Target: MADS-box domain-containing protein from Pentapetalae, possibly one domain of the full protein.

Target sequence: MTRAKIKIKKIDNITARQVTFSKRRRGLFKKAEELSVLCDAEVGLIVFSSTGKLFDYSNARYVHTD

Starting binder, the first reference: GEVYLRPYKIEINGEKVYLGIIERKDPENDERIIVVINADPKSEKNFPFSKITKEEAEKIEEEGNPIELSENDFQYKIFKKLYEEWQ

In silico complex, binder last:
């Protein structure tokens, strides 16, 4: 059945884009944590979304100076 | 869209760090990831992860020169895997 294809596709595209970014960010943070342990290194990440939102992650050894 | 990785070696508060900028440029999206890695895992100093602002990152991109990392450098390994994860 093809009658709802266009409507579902548009809604799915918007929702999929939002979910994809969040999933990619979570996966990136998890990967950074894994690499920090594997390499015994302090890793910090700052992610800027297409809308300019800031998301950060840091290993526990980072010190916040502000 | 294209995804770029640009590594830099800089000094923050007397501590050498590697900063990698992973950027995606699409007609509809610009996404940017700033990765900061201590340059010496034996360093006795705590690396302060201060809030690197968007403006500071842009200044580093405008003024800094990307460095060449060896495939044997652990910083290269970290940057490469994060770049691959983000693609």
């Amino acid at each position: 059945m093809t009658r709802a294809k266009i409507k579902i596709k548009k809604i799915d595209n918007i929702t999929a884009r939002q979910v994809t970014f969040s999933k990619r960010r979570r996966g990136l943070f998890k990967k950074a944590e894994e690499l920090s342990v594997l390499c015994d290194a302090e890793v910090g990440l700052i992610v800027f979304s297409s809308t300019g939102k800031l998301f950060d992650y840091s290993n526990a050894r980072y010190v916040h100076t502000d | 869209g294209e995804v770029y990785l640009r590594p830099y070696k800089i000094e923050i508060n007397g501590e050498k760090v590697y900063l990698g900028i992973i950027e995606r440029k699409d007609p509809e999206n610009d996404e940017r990831i700033i990765v900061v890695i201590n340059a010496d895992p034996k360093s006795e100093k705590n690396f302060p992860f201060s809030k690197i602002t968007k403006e500071e990152a842009e200044k580093i991109e405008e003024e800094g020169n990307p460095i060449e990392l060896s495939e044997n450098d652990f910083q290269y390994k970290i940057f490469k895997k994060l770049y691959e994860e983000w693609q």

Every structure and every binding outcome described here was computed from modelled complexes of target and binder; none was measured.

## Candidate 1: Val35→Ile and Asp40→Arg

Both changes fell on the binder's third strand. In the reference, Val35 lay against the target's Leu45, while Asp40 had no lasting contact with the target. The first change added a little greasy bulk; the second replaced a negative charge with a positive one.

The pair was predicted to diminish binding by a large margin, so the reference stayed as it was. The model gave no trustworthy complex, leaving the new contacts unknown. Isoleucine is only slightly larger than valine and just as greasy, so the old contacts did not explain so large a loss.

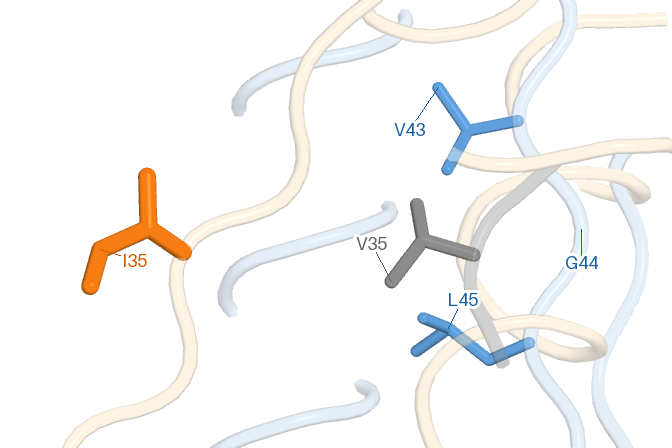
Val35→Ile beside the target's Val43, Gly44 and Leu45, with the old side chain in gray, the new one in orange and the target's residues in blue. Only one of the repeated predictions is pictured each time, with dashes for its possible hydrogen bonds; only those that persist from model to model count as bonds in the text.

## Candidate 2: Asn38→His and Ile52→Trp

Asn38, on the third strand, paired backbone to backbone with the target's Glu42. Ile52, in a loop, rested against the target's Ile46. Histidine brought a ring to the strand, and tryptophan put a much larger side chain in the loop.

This candidate was far inferior to the reference by the score, and the reference was kept. No dependable placement emerged from which to read new contacts. Tryptophan's size may have been too much for the space beside Ile46, but the histidine change came with it and could equally have been responsible.

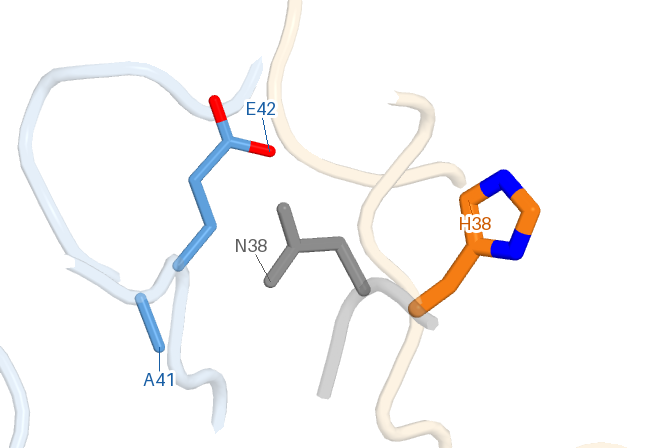
Asn38→His, laid onto the reference's pose, near the target's Ala41 and Glu42.

## Candidate 3: Asn29→Thr, Phe47→Arg and Pro48→Asn

All three positions were in loops. Asn29 only brushed the target's Ser50, Phe47 made an equally light touch on the target's Glu42, and Pro48 had no lasting contact.

Binding was predicted to weaken greatly, and the reference did not change. The modelled complex was too uncertain to show what the new residues did. An arginine near Glu42 should have been attractive by charge, so charge at that point does not account for the result. Nor do the slight contacts of the original residues.

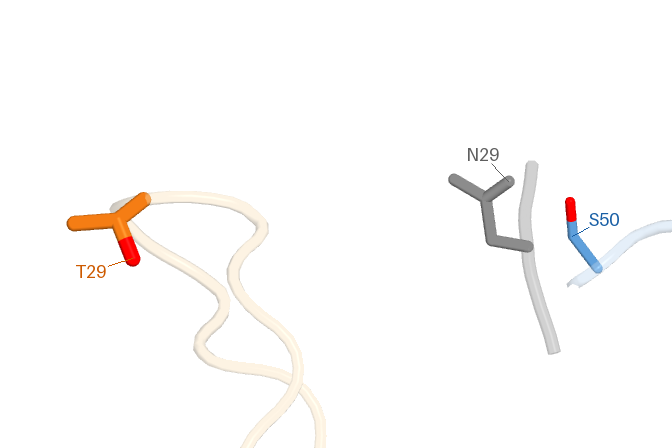
Asn29→Thr, laid onto the reference's pose, beside the target's Ser50.

## Candidate 4: Arg24→Phe and Arg32→Ser

The binder's Arg24, on its second strand, sat close to the target's own Arg24, placing two positive charges near each other. Arg32, on the third strand, paired through its backbone with the target's Phe48. The changes replaced one arginine with an aromatic residue and the other with a small polar one.

By the score, the candidate was much the poorer of the two, and the reference carried forward. Its new contacts could not be read with confidence. Removing the binder's Arg24 should have eased a repulsion, so the listed contacts leave the loss unexplained.

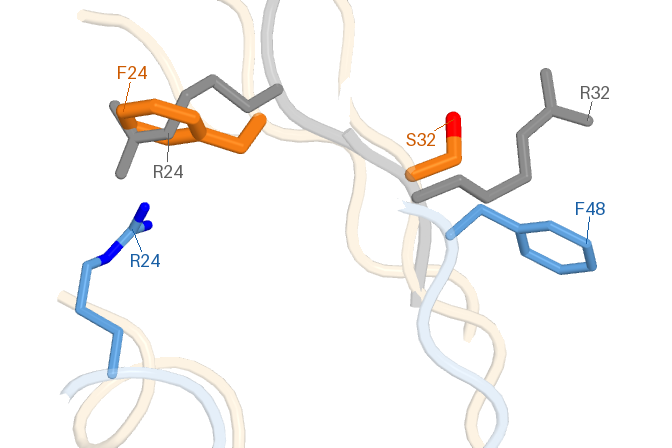
Arg24→Phe and Arg32→Ser, laid onto the reference's pose, near the target's Arg24 and Phe48.

## Candidate 5: Glu31→Gln, Phe47→Ala and Leu82→Ala

Glu31, in a loop, lay against the target's Phe21 and formed a salt bridge with the target's Arg24. Phe47 lightly touched the target's Glu42. Leu82, on the binder's second helix, sat among the target's Leu28, Lys31, Ala32 and Leu35.

The score placed this candidate far below the reference, which remained in use. There was no reliable view of the altered interface. Alanine offers much less greasy surface than leucine, and glutamine lacks the charge needed for a salt bridge. Either loss might have contributed, but the three changes were not separated.

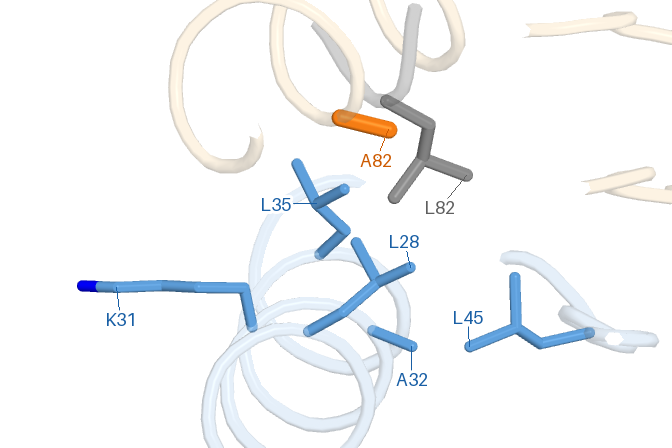
Leu82→Ala near the target's Leu28, Lys31, Ala32, Leu35 and Leu45.

## Candidate 6: Ile37→Lys and Lys51→Glu

Ile37, on the third strand, made slight contact with the target's Ala41 and Glu42. Lys51, in a loop, lay against the target's His64. One change turned a greasy residue into a positively charged one, and the other reversed a charge.

A large drop in binding was predicted, so the reference was retained. The model did not settle on a complex that could be trusted for its contacts. Losing isoleucine's greasy surface is one possible cost, although the charge reversal at position 51 may have mattered as much.

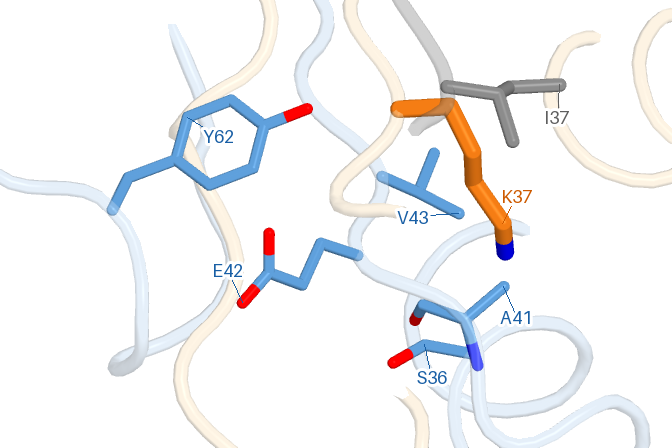
Ile37→Lys, laid onto the reference's pose, near the target's Ser36, Ala41, Glu42, Val43 and Tyr62.

## Candidate 7: Ile34→Glu and Glu85→Asp

Ile34, on the third strand, paired by backbone with the target's Ile46, and its side chain rested against the target's Phe48. Glu85, on the second helix, lay along the target's Gly27, Leu28 and Lys31. The first change put a charge where there had been a greasy side chain; the second kept the charge but shortened its reach.

The result was heavily inferior by the score, leaving the reference in place. The new contacts remained unresolved. A likely contributor was the negative charge facing greasy Phe48, although the shorter residue at position 85 was tested at the same time.

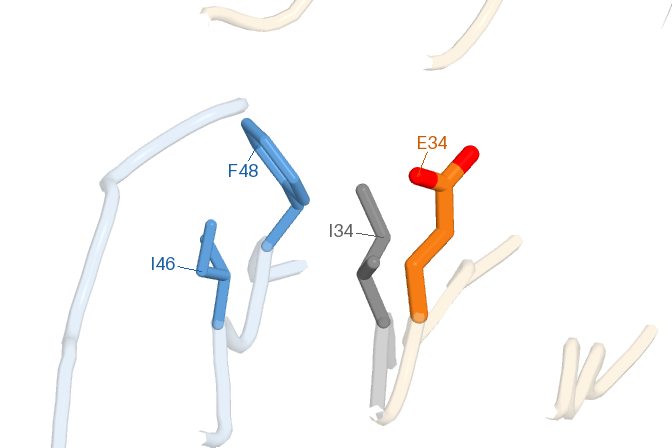
Ile34→Glu, laid onto the reference's pose, near the target's Ile46 and Phe48.

## Candidate 8: Ile37→His and Trp86→Ile

Ile37 still made only slight contact with the target's Ala41 and Glu42. Trp86, near the end of the second helix, covered the target's Phe21, Arg24 and Leu28, and its backbone made a hydrogen bond to the target's Arg24. Isoleucine is greasy too, but smaller and without an aromatic ring.

Binding was predicted to fall sharply, and the reference held its place. No confident contacts could be assigned to either new residue. The loss of tryptophan's broad aromatic surface is a reasonable suspect, but histidine at position 37 prevents a firm assignment.

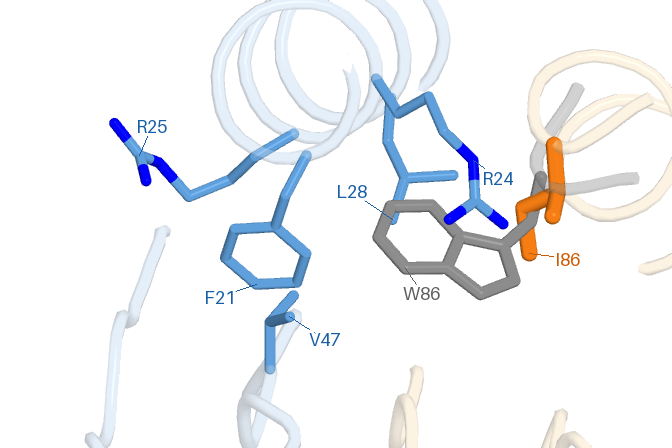
Trp86→Ile, laid onto the reference's pose, near the target's Phe21, Arg24, Arg25, Leu28 and Val47.

## Candidate 9: Ile33→Phe and Val36→Ser

Both residues were on the third strand. Ile33 lay against the target's Leu28 and Val47, while Val36 paired backbone to backbone with the target's Gly44. The changes introduced a larger aromatic residue and a smaller polar one.

The candidate was inferior by the score, plainly though not drastically, and the reference went forward. Its modelled interface was too uncertain to interpret. Phenylalanine would have kept position 33 greasy, and serine can still pair through its backbone, so the known contacts do not identify the cause.

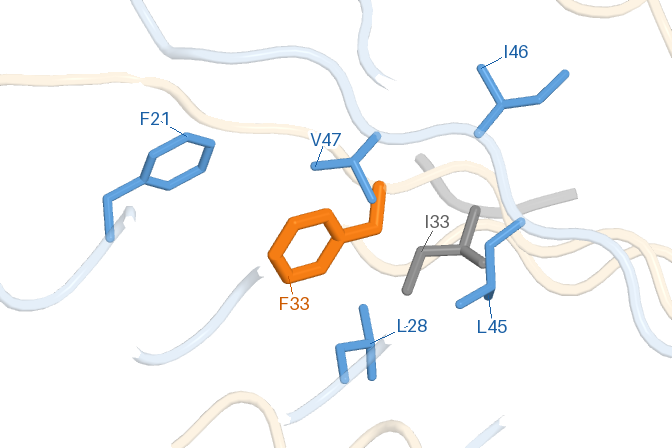
Ile33→Phe near the target's Phe21, Leu28, Leu45, Ile46 and Val47.

## Candidate 10: Glu31→Ile, Phe49→Tyr and Leu82→Glu

Glu31 contacted the target's Phe21 and bridged to the target's Arg24. Phe49, in a loop, lay against the target's Gly44. Leu82 occupied its place beside the target's Leu28, Lys31, Ala32 and Leu35.

This combination was predicted to diminish binding greatly, and the reference was unchanged. The replacements could not be placed reliably. Glutamate at position 82 might have attracted Lys31, but it also brought a charge to three greasy neighbors, a probable penalty. Two other changes shared the result.

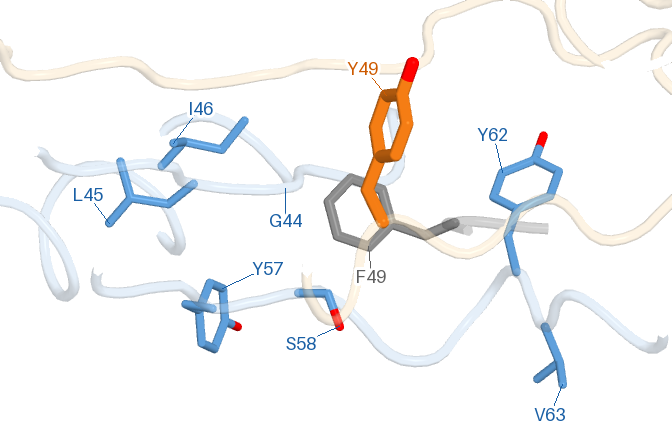
Phe49→Tyr near the target's Gly44, Leu45, Ile46, Tyr57, Ser58, Tyr62 and Val63.

## Candidate 11: Asp40→Arg, Phe49→Leu and Glu61→Leu

Asp40, on the third strand, had no lasting target contact. Phe49 lay against the target's Gly44. Glu61, on the binder's first helix, also stood clear of the target. Two negative charges were therefore removed, one in favor of a positive charge, and an aromatic residue gave way to a smaller greasy one.

The trio was predicted to boost binding, a plain improvement, and it became the new reference.

Arg40 now paired by backbone with the target's Glu42. Leu49 touched the target's Gly44, Leu45 and Ile46, and the unchanged Glu31 gained contact with the target's Ser50. Leu61 still did not reach the target. Arginine's positive charge probably suited the surroundings of Glu42 better than aspartate's negative one, but the gain belongs to the three changes together.

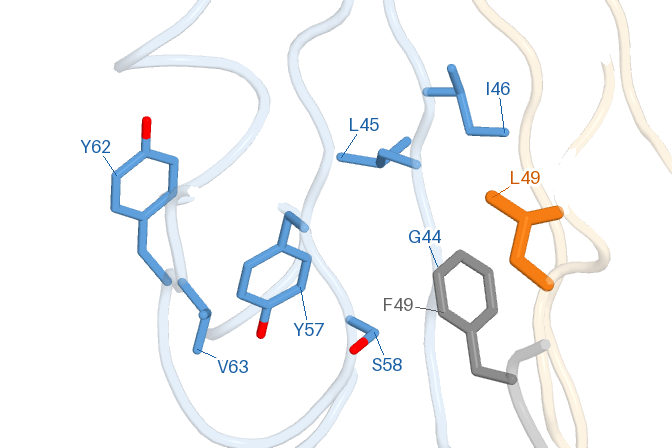
Phe49→Leu near the target's Gly44, Leu45, Ile46, Tyr57, Ser58, Tyr62 and Val63.

## Candidate 12: Phe47→Val and Leu82→Gln

In the new reference, Phe47 rested more firmly against the target's Glu42. Leu82 kept its contacts with the target's Leu28, Lys31, Ala32 and Leu35. Valine shortened the loop residue, and glutamine made the helix position polar.

The score put this candidate far behind the reference, which stayed. The altered contacts were not resolved. Glutamine's polar end was probably a poor match for the greasy residues around position 82, though the loss of the aromatic ring at position 47 may also have counted.

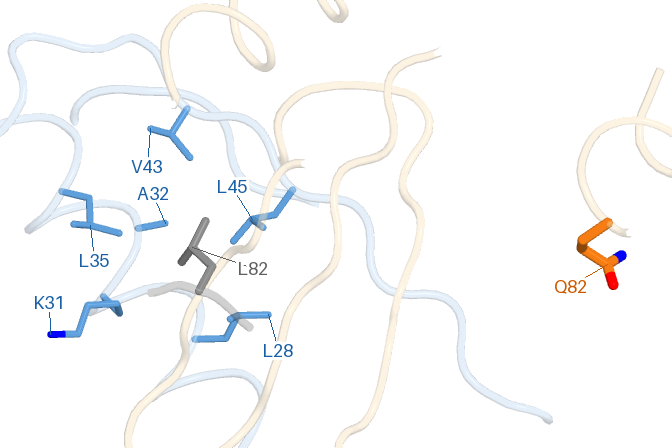
Leu82→Gln, laid onto the reference's pose, near the target's Leu28, Lys31, Ala32, Leu35, Val43 and Leu45.

## Candidate 13: Arg40→His, Pro41→Ala and Leu82→Arg

Arg40 paired by backbone with the target's Glu42, and the neighboring Pro41 grazed the target's Asp40 and Ala41. Leu82 again lay among the target's Leu28, Lys31, Ala32 and Leu35.

Binding was predicted to be much weaker, and no change was carried forward. The model offered no dependable contacts for the new side chains. Arginine at position 82 would have brought a positive charge toward the target's Lys31, also positive, which is one plausible source of the loss. The other two changes cannot be excluded.

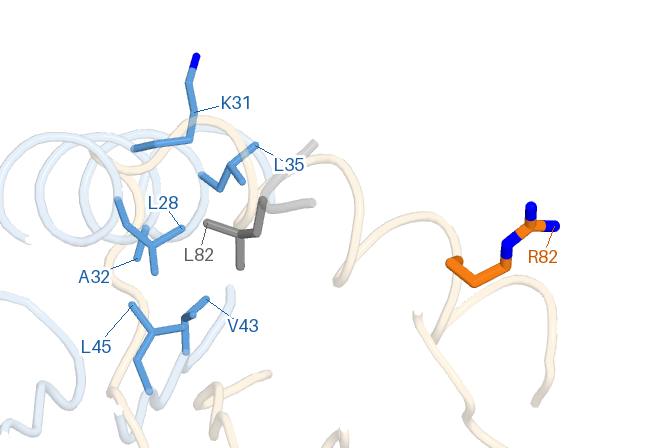
Leu82→Arg, laid onto the reference's pose, near the target's Leu28, Lys31, Ala32, Leu35, Val43 and Leu45.

## Candidate 14: Asn38→Gln and Asn46→Asp

Asn38 now paired by backbone with the target's Gly44, rather than with Glu42 as it had in the starting design. Asn46, in a loop, had no lasting contact. Glutamine kept the same polar group on a longer side chain, while aspartate added a negative charge.

The pair was far superior by the score and became the reference.

Gln38 kept the backbone pairing with Gly44, and Asp46 still stood apart from the target. The visible gains were at unchanged residues: Arg40 added side-chain contact and a salt bridge with the target's Glu42, and Leu49 also reached Glu42. The opposite charges of Arg40 and Glu42 probably helped, but the contacts do not show how either change produced that arrangement.

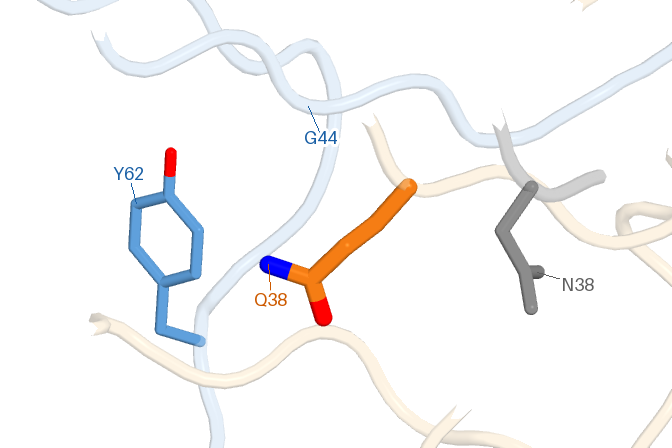
Asn38→Gln near the target's Gly44 and Tyr62.

## Candidate 15: Ile33→Pro and Val35→Ile

In this reference, Ile33 touched the target's Phe21 and Ser49, and Val35 lay against the target's Val47. Proline is smaller than isoleucine, whereas isoleucine at position 35 extends valine's greasy surface.

The two designs were about level by the score, so the reference was kept. Pro33 retained Phe21 but lost Ser49; Ile35 retained Val47 and added Leu28. The small loss and small gain of greasy contact may have offset each other.

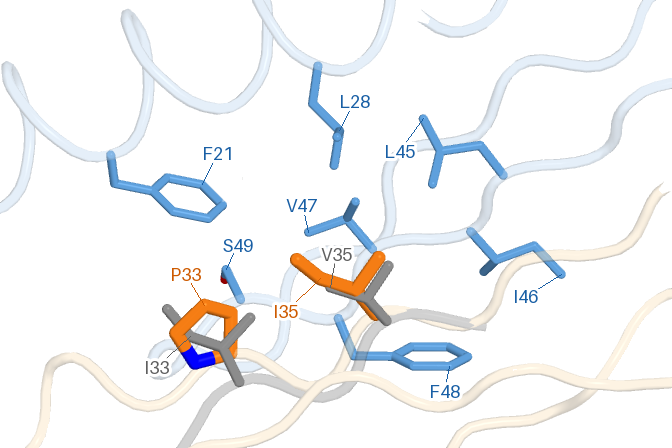
Ile33→Pro and Val35→Ile near the target's Phe21, Leu28, Leu45, Ile46, Val47, Phe48 and Ser49.

## Candidate 16: Ile33→Pro, Lys54→Leu and Lys81→Glu

Ile33 contacted the target's Phe21 and Ser49. Lys54, on the first helix, lay against the target's Phe48, and Lys81, on the second helix, against the target's Leu35. Two positive charges were thus replaced, one by a greasy residue and one by a negative charge.

Predicted binding was essentially unchanged, and the reference remained. Pro33 kept only Phe21, while Leu54 still met Phe48. Glu81 held Leu35 and gained a salt bridge with the target's Lys31, and the unchanged Lys77 touched the target's Cys39. The new charge pairing may have compensated for losses elsewhere.

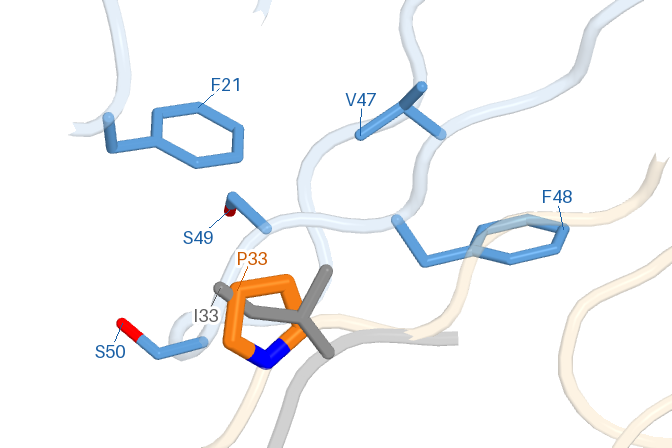
Ile33→Pro near the target's Phe21, Val47, Phe48, Ser49 and Ser50.

## Candidate 17: Glu28→Gln, Val35→Met and Gln87→Tyr

Glu28, in a loop, had no lasting contact. Val35 lay against the target's Val47. Gln87, at the binder's end, made a backbone hydrogen bond to the target's Arg24.

This candidate was inferior by the score, a plain loss, and was not adopted. Met35 kept Val47 and gained Leu28, but Tyr87 lost the hydrogen bond and only grazed the target's Ile11 and Arg24. Elsewhere, Glu31 lost a salt bridge with the target's Arg17, and Ile37 lost contact with the target's Leu45. These losses probably outweighed methionine's added contact, though they cannot be assigned to one change.

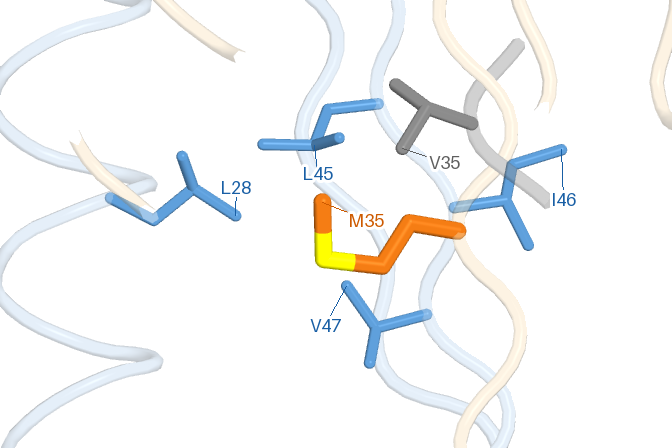
Val35→Met near the target's Leu28, Leu45, Ile46 and Val47.

## Candidate 18: Glu2→Asp, Gln38→Phe and Leu82→Val

Glu2, in a loop, stood away from the target. Gln38 paired by backbone with the target's Gly44. Leu82 sat against the target's Leu28, Lys31, Ala32 and Leu35.

A large loss of binding was predicted, and the reference was retained. The binder shifted in the model. Phe38 kept its backbone pairing, but Val82 held only Leu28. Glu31 lost its contacts with the target's Arg17 and Ser50, and Pro48 lost the target's Val63. New contacts from Val36 to Phe48, Ser43 to Glu42 and Phe47 to Ala60 did not make up the difference. Valine's smaller side chain may explain the thinner contact at position 82, but not necessarily the whole shift.

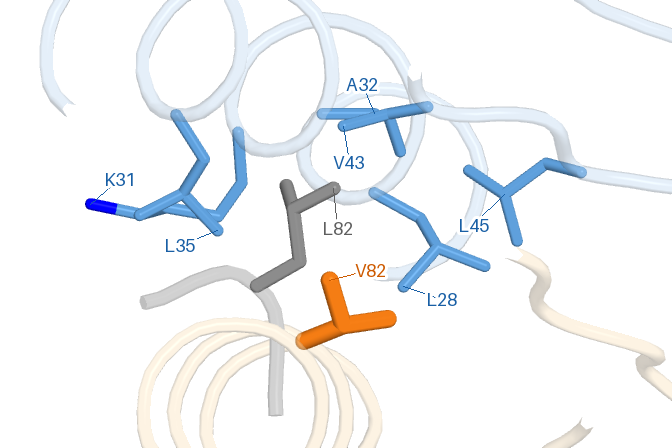
Leu82→Val near the target's Leu28, Lys31, Ala32, Leu35, Val43 and Leu45.

## Candidate 19: Ile33→Glu and Ser50→Pro

Ile33 touched the target's Phe21 and Ser49. Ser50, in a loop, lightly met the target's Ile46, Tyr62, Val63 and Thr65.

Neither design had a meaningful advantage by the score, so the reference stood. Glu33 kept Phe21 and formed a salt bridge with the target's Arg24, while Pro50 retained most of its light contacts. Asp46 and Pro48 gained the target's Arg61, and Leu49 exchanged Glu42 for Ala60. Against this, Glu31 lost its salt bridge with Arg17, and Lys42 lost one with the target's Asp40. Charge pairings were gained and lost, which may be why the result was nearly even.

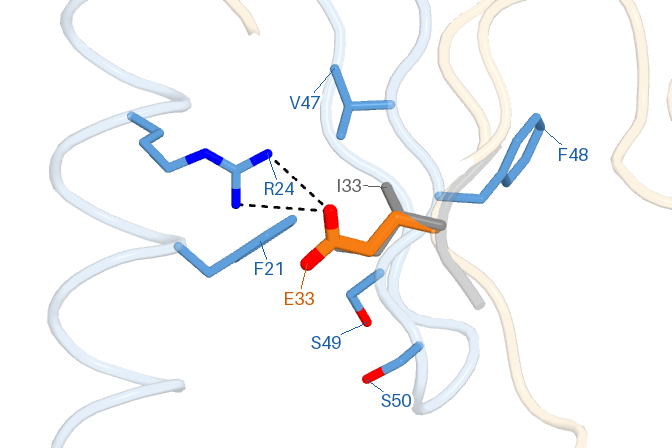
Ile33→Glu near the target's Phe21, Arg24, Val47, Phe48, Ser49 and Ser50.

## The design that remained

Candidate 14 was the overall best, predicted to bind far better than the starting design. It carried Gln38, Arg40, Asp46, Leu49 and Leu61.

Final binder sequence: GEVYLRPYKIEINGEKVYLGIIERKDPENDERIIVVIQARPKSEKDFPLSKITKEEAEKILEEGNPIELSENDFQYKIFKKLYEEWQ

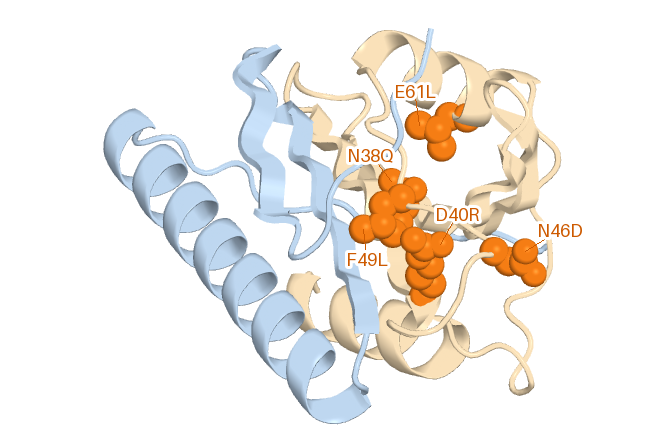
The whole final complex, with the target in pale blue, the binder in pale orange and the side chains that differ from the start shown as orange spheres.

## What this target favors in a binder

The predictions favor a binder that lays a strand along the target's residues 42 to 50 and a helix across its greasy helical face. In the final model, binder residues 32, 34, 36, 38 and 40 pair by backbone with the target's Ser50, Phe48, Ile46, Gly44 and Glu42. Glutamine at position 38 and arginine at position 40 belong to the best design, and Arg40 adds a salt bridge with Glu42. Candidates with histidine or phenylalanine at position 38, or histidine at position 40, fared much worse, always alongside other changes.

On the helix, position 82 appears to need leucine to fill the space beside Leu28, Ala32 and Leu35. Alanine, valine, glutamine, glutamate and arginine all appeared in far inferior candidates. None was tested alone, but the pattern argues against shortening or charging this residue. Trp86 and Ile34 are also best kept as large greasy residues, on the more limited evidence of one combined test each.

Position 33 is more forgiving: proline and glutamate were tolerated, while phenylalanine appeared in a weaker pair. Position 35 suits valine, and isoleucine was acceptable in the later reference. Greasy isoleucine is the safer choice at position 37, since candidates with lysine or histidine there did poorly. In the loops, the predictions favor leucine at position 49, glutamate at position 31 for pairing with Arg17, and lysine at position 51, which bridges to the target's Asp56. Phe47 is best left alone, although its contacts do not fully explain why.

The main things to avoid are polar or charged residues against the greasy helix, and changes that cost several contacts at once. Most changes were tested together, so these preferences are guides for further single-change tests, not settled rules.